# Side-chain replacements in a minibinder against a PTS sorbose IIB component

The target was the PTS system sorbose subfamily IIB component from Enterocloster.

Target sequence: MIVLIRVDERLIHGEIVYSWKNAVRYDSLVVVSDEVAGNEMRKTALRIGCPQDVKVAIRSVADAIKMLNDPRLSKYRTMVLCEETVTALKVYEGIAERPEFNVGYMKPREGRQELTKGVHVTREEAEAIRRVKDMGVKINLQRVPTAPAASYEKAVEKLKF

Starting binder sequence: GIDEDMLRMKLAKEAYEFLKMVEEAKENGEELSEKQEKMLKFFRKIVEEERKNDKNDLDAEFR

Computed backbone of the complex, before any changes:
Amino acid sequence: MIVLIRVDERLIHGEIVYSWKNAVRYDSLVVVSDEVAGNEMRKTALRIGCPQDVKVAIRSVADAIKMLNDPRLSKYRTMVLCEETVTALKVYEGIAERPEFNVGYMKPREGRQELTKGVHVTREEAEAIRRVKDMGVKINLQRVPTAPAASYEKAVEKLKF
Amino acid sequence: GIDEDMLRMKLAKEAYEFLKMVEEAKENGEELSEKQEKMLKFFRKIVEEERKNDKNDLDAEFR
């Protein structure tokens, strides 16, 4: 069962491992990145950064979709991690489940506007979030489970694209 | 304990970010400093030793 899909440009971070693990009780972590999937050293570094009681896979978009549709994964509580909103959209387009979409951390960068604290987006990145919402997915703007969630509807109204 | 887990995770995150930066620098034709080359050798050695440990490898269960 996919319990959450999260965007975090840092991928694996202490807040992901402990706070979200406690909140959604995941025991399986699927990291989706075409760039990282092709890099054995970075894959191993990410896996080292996870608790030993969490099963971890790092896969390309295509291979992640195959794993997420495999019935053998259903015995796990799976969190999916992406670096980008466009990547997360591709995952949703390839699966039947509609887990909540957490947009957790996207740093300030030229061409980005602040959507909410800790989340900055371009027009294209914001469009990817909107398309996920249009698939019937609940959008969660919350960096950690103990912090108040921001309203997606109010946050998106502030964007000036 | 959890303190040891948090340290391991911090070191792993530092290794990940450094490896990413080095790969980007090399693709841009940039040379690494002597200090950066020593750090690269250090992180490569740690990562290779941990690659043999696959206790939490989800892919192994799908083969």

All structures and binding outcomes described here were computed, not measured.

## Y16K, D57Q and E61S

The mutant combining Y16K, D57Q and E61S was predicted to hurt binding and was dropped. Binder Tyr16 had rested against target Val36, Arg42 and Leu46, hydrogen bonding to the arginine. Lysine reached instead for the target backbone at Arg10 and Ile12. Binder Ser61 kept the hydrogen bond to target Tyr76 but lost the salt bridge to Lys55, while position 57 stayed peripheral. Either the lost ring or the lost charge pair could have been responsible.

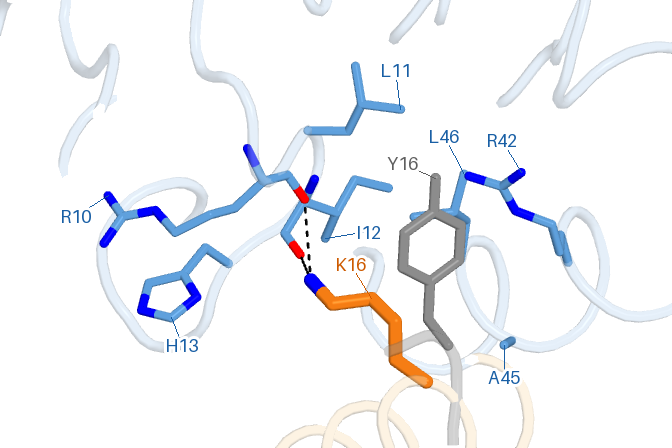
Y16K is shown with the old side chain in gray, the new one in orange, and target residues including Arg10, Ile12 and Arg42 in blue. Each close-up shows one of several predicted models, with close polar atoms joined by dashes; some don't hold up in repeat predictions, and the text doesn't count them.

## Y16F, K20V and E23P

Against the starting design, the computed outcome of Y16F, K20V and E23P was strongly negative for binding. The mutant could not be placed reliably, so its contacts were unknown. All three original side chains had touched target Arg42, and binder Lys20 had also paired with target Glu83. Proline may have disrupted the binder's first helix, but its effect was not isolated.

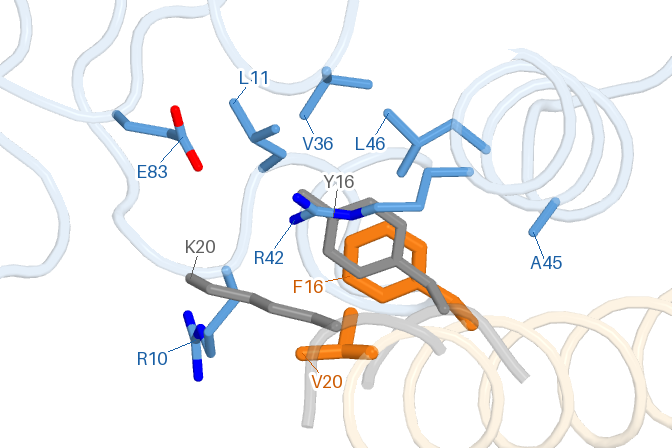
Y16F and K20V are shown with target Val36, Arg42, Leu46 and Glu83.

## M9L

Following M9L, predicted affinity increased over the starting design, and this mutant became the best design so far. In the binder's first helix, Met9 had lain against target Val17, Tyr18 and Gly49, whereas leucine met His13 and Gly49. A branched, less flexible hydrophobic side chain may have suited this patch better, although contacts also shifted elsewhere.

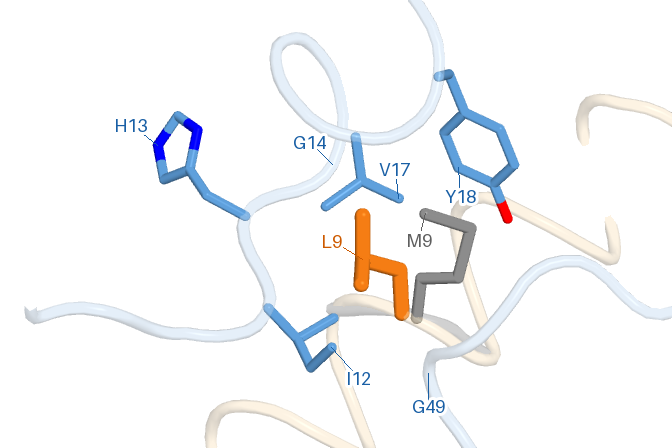
M9L is shown among target His13, Val17, Tyr18 and Gly49.

## D57N

With D57N, the modelled association deteriorated, so aspartate stayed. Asp57, in a binder loop, had only grazed the target, and asparagine settled against target Arg47. Nearby, however, hydrogen bonds from binder Lys55 to target Lys55 and from binder Asn56 to the target Gln52 backbone disappeared. Those losses may have outweighed the new contact.

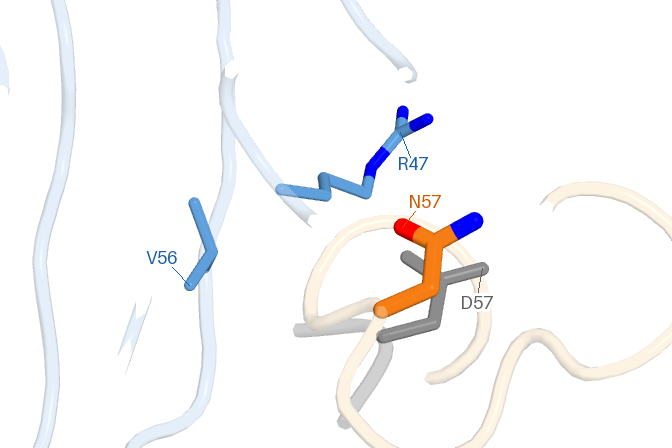
D57N is shown beside target Arg47 and Val56.

## Y16L

When Y16L was tried, predicted binding dropped sharply, and tyrosine was retained. Leucine touched target Arg42, Ala45 and Leu46, but lacked tyrosine's contact with Val36 and its hydrogen bond to Arg42. Binder Lys20 and Glu23 also stopped packing against that arginine. This suggested that the large, hydroxyl-bearing ring helped organize the patch in a way a smaller aliphatic group could not.

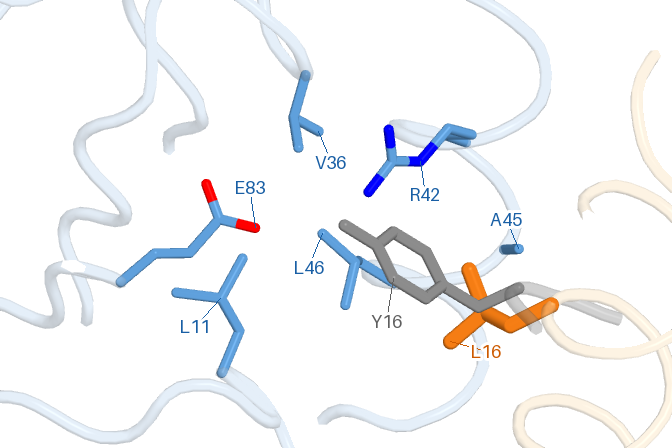
Y16L is shown with target Val36, Arg42, Ala45 and Leu46.

## E23D, N56A and D59N

Together, E23D, N56A and D59N seemed to hurt binding in the prediction and were not kept. Binder Asp23 preserved the polar links to target Asn39 and Arg42 but lost glutamate's packing against the latter. Binder Ala56 kept the main-chain hydrogen bond to target Val56 while giving up asparagine's bonds to the Gln52 and Val54 backbone. At binder position 59, a salt bridge to target Arg59 became a hydrogen bond. Each replacement surrendered something, so none could be singled out.

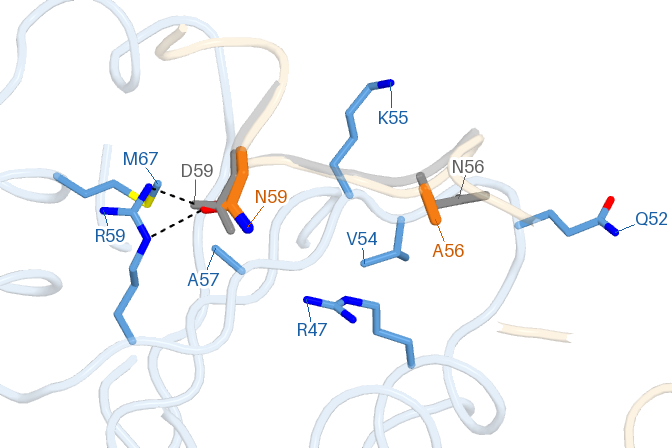
N56A and D59N are shown with target Gln52, Val54 and Arg59.

## D5Q

Compared with the best design so far, D5Q was computed to favor binding, and it was carried forward with M9L. Binder Asp5 had merely brushed target Tyr18. Glutamine lay against both Val17 and Tyr18 and hydrogen bonded to the target backbone at Gly49. Its extra length and its amide, which can donate a hydrogen bond as a carboxylate cannot, probably explained the gain.

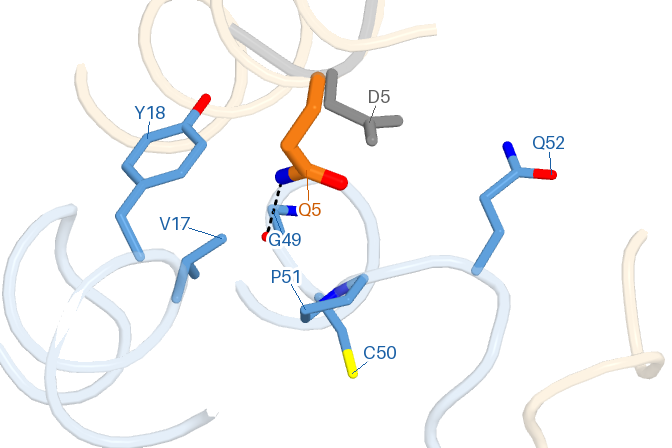
D5Q is shown near target Val17, Tyr18 and Gly49.

## L58I

Predicted affinity decreased after L58I, and leucine stayed. In the binder's third helix, Leu58 had nestled between the target strand at Lys55 to Ala57 and target Met67, Leu73 and Tyr76. Isoleucine kept most of this but missed Leu73, and binder Asn56 lost its bond to the target Val54 backbone. Branching closer to the main chain probably fitted this hydrophobic site less well.

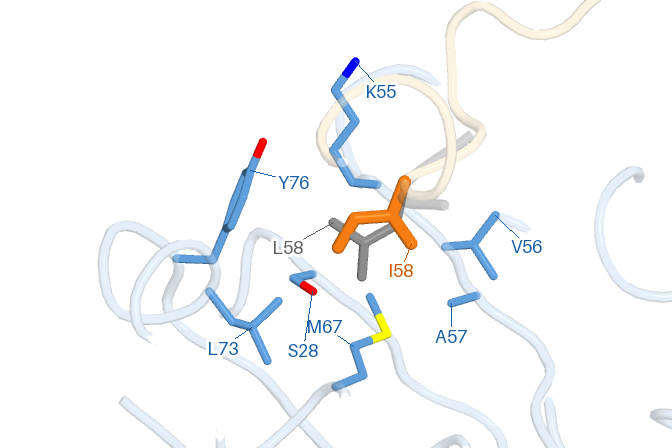
L58I is shown against target Val56, Met67, Leu73 and Tyr76.

## R44K

With R44K, the modelled association seemed to hold, and the best design so far was unchanged. Both side chains leaned on target Met41 from the binder's second helix. Lysine preserved the positive charge and a long aliphatic stem, which apparently served about equally well.

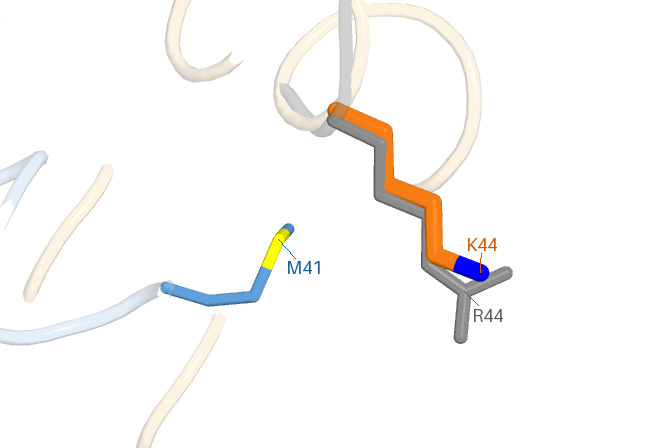
R44K is shown next to target Met41.

## R8E

R8E was tried next, and computed binding fell steeply, so arginine remained. Binder Arg8 had covered target Ile48 and hydrogen bonded to its backbone. Glutamate, shorter and unable to donate that bond, made only glancing contact with target Ile48 and Gln52. Binder Gln5 also lost its hold on target Val17 and Gly49, suggesting that the disturbance spread along the helix.

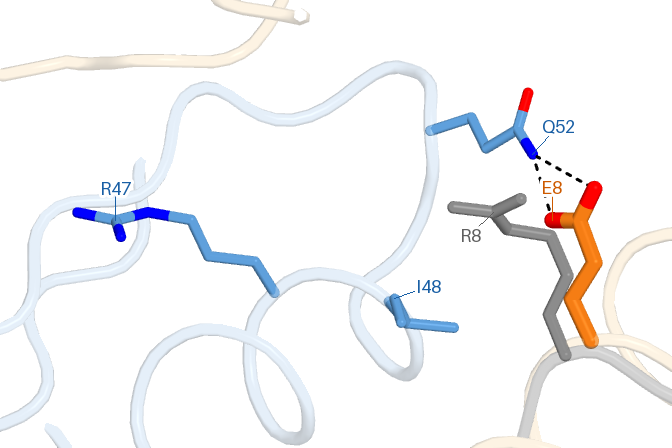
R8E is shown with target Arg47, Ile48 and Gln52.

## I2V

I2V appeared neutral for predicted binding and was not adopted. Near the binder's amino terminus, isoleucine and valine alike only skimmed target Tyr18, so there was presumably little to lose by trimming a carbon.

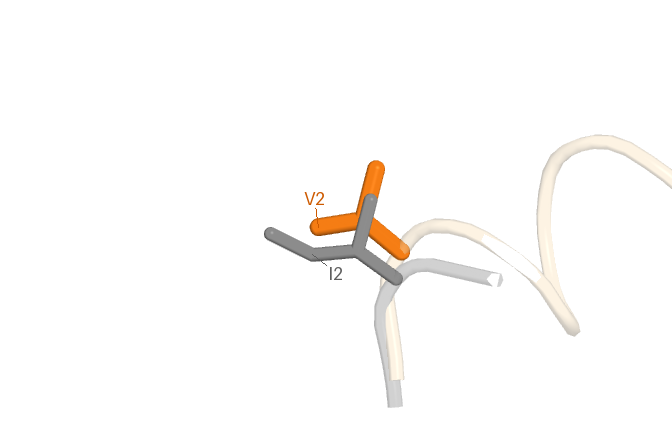
I2V is shown with no target residue close enough to be drawn.

## L58A, D59E and E61Y

Relative to the best design so far, the computed effect of L58A, D59E and E61Y was negative, and the mutant was set aside. Binder Ala58 left the hydrophobic site, and Glu59 had no lasting partner in place of the bridge to target Arg59. Binder Tyr61 took over leucine's contacts, including target Met67, Leu73 and Tyr76, and hydrogen bonded to the neighboring target strands. However, binder residues 56 and 58 both lost their main-chain bonds to target Val56. Refilling the site apparently did not make up for the combined losses.

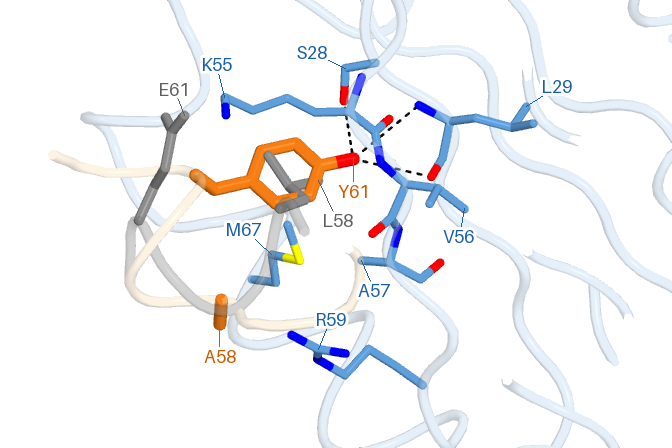
E61Y and L58A are shown with target Ser28, Lys55, Val56 and Met67.

## D59L

Following D59L, expected affinity decreased, and the replacement was discarded. Binder Asp59 had formed a salt bridge with target Arg59, whereas leucine could only lie against it. The arginine seemed to prefer a polar partner to nonpolar contact alone.

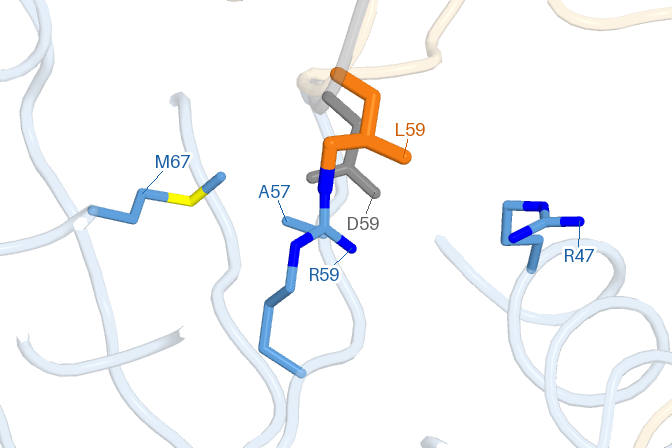
D59L is shown near target Ala57, Arg59 and Met67.

## L19A, D57N and D59N

With L19A, D57N and D59N, the predicted association improved, and all three joined the best design so far. Binder Ala19 still touched target Met41 and Arg42, as leucine had. Binder Asn57 turned a marginal contact with target Arg47 into a fuller one, and binder Asn59 replaced the salt bridge to target Arg59 with a hydrogen bond. Elsewhere, binder Ala15 and Tyr16 gained contact with target Ala45, and binder Val22 with target Met41, while binder Tyr16 and Arg44 left target Val36 and Met41, respectively.

The smaller residue 19 may have let the first helix settle differently, but L19A was never tested alone. D57N by itself and D59N in another combination had both been in unfavorable mutants, so context may have mattered.

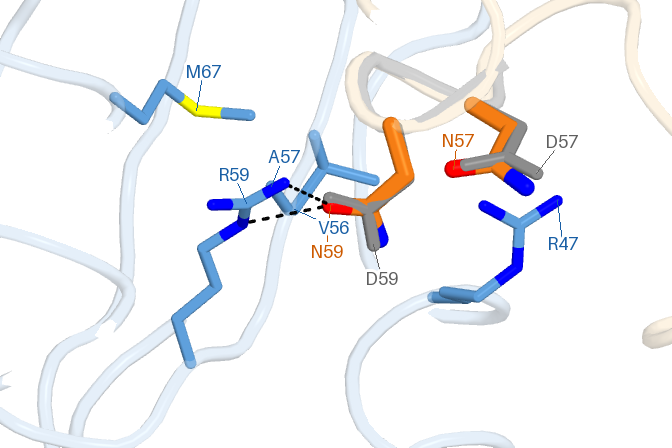
D59N and D57N are shown with target Arg47, Val56 and Arg59.

## E37R, R51E and N56A

When E37R, R51E and N56A were tried, modelled binding dropped greatly, and none was kept. Binder position 37 made no persistent contact in either form. Binder Arg51 had been at the fringe of target Glu40, and glutamate put a like charge near it. Binder Ala56 lost the hydrogen bonds to target Gln52 and Val54, and this time the main-chain bond to Val56 too. Repulsion and a loosened loop were both plausible causes.

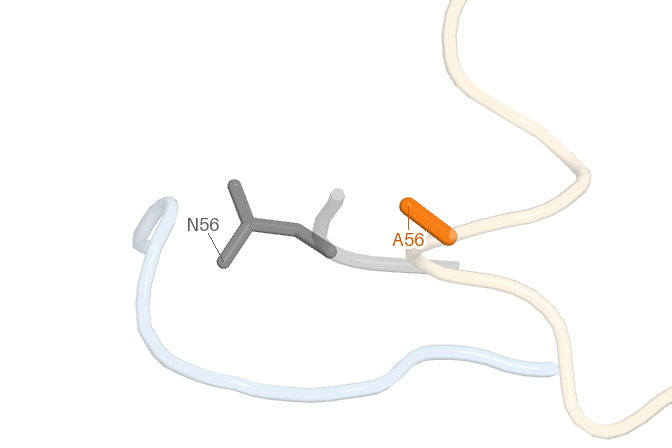
N56A is shown with the old binder laid onto the new pose and no target residue close enough to be drawn.

## L40F

L40F was predicted to hurt binding severely and was rejected. Leucine and phenylalanine both met target Met41 from the binder's second helix. With the ring present, binder Val22 lost contact with that methionine, and binder Glu50 and Asn57 let go of target Arg47. The extra bulk may have displaced the helices, at a cost that a new salt bridge from binder Arg51 to target Glu40 did not repay.

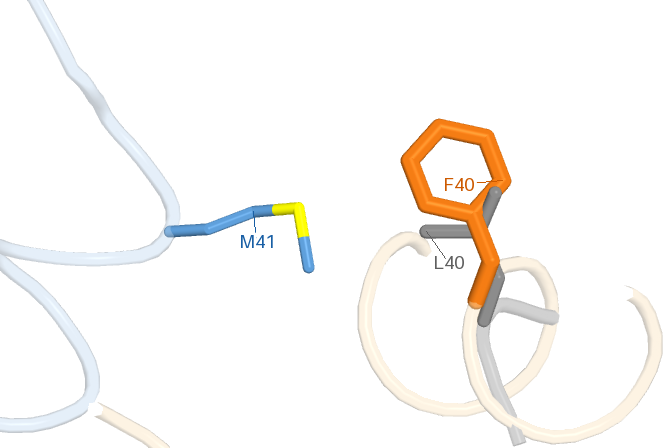
L40F is shown beside target Met41.

## The design with D5Q, M9L, L19A, D57N and D59N

The best design overall carried these five replacements. It was predicted to bind far better than the starting design, and its interface was modelled with confidence.

Final binder sequence: GIDEQMLRLKLAKEAYEFAKMVEEAKENGEELSEKQEKMLKFFRKIVEEERKNDKNNLNAEFR

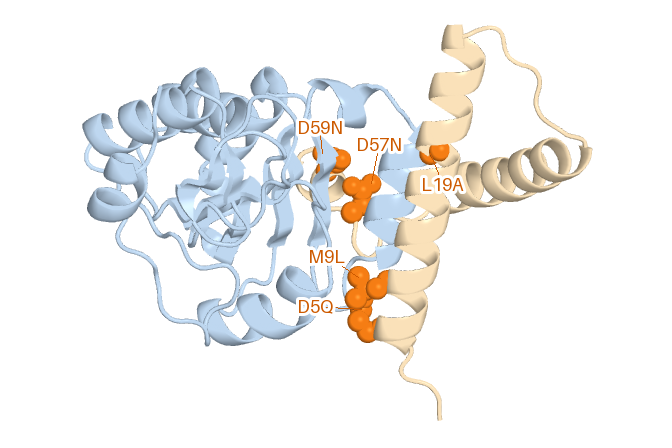
The whole final complex is shown with the target in pale blue, the binder in pale orange, and side chains that differ from the start as orange spheres.

## What this target wants from a binder

Along the binder's first helix, the predictions favored long hydrogen-bond donors, Gln5 and Arg8, facing the target backbone at Gly49 and Ile48, with hydrophobic Leu9 alongside. They favored binder Tyr16 against target Arg42 and Leu46, and the best design retained Glu23 to pair with that arginine. Around target Met41, they favored modest bulk: leucine at binder position 40 and, as part of a combination, alanine at 19.

Farther along, the predictions favored binder Asn56 and Leu58, both paired through the main chain with target Val56, with the leucine reaching target Met67, Leu73 and Tyr76. The best design also kept a polar residue 59 for target Arg59 and acidic Glu61 for target Lys55. Conservative changes at binder positions 2 and 44 made little difference.

The predictions argued most strongly against glutamate at binder position 8, leucine at 16 and phenylalanine at 40, and also against isoleucine at 58 and leucine at 59. Proline at 23, glutamate at 51 and alanine at 56 were suspect too, although they were seen only in combinations.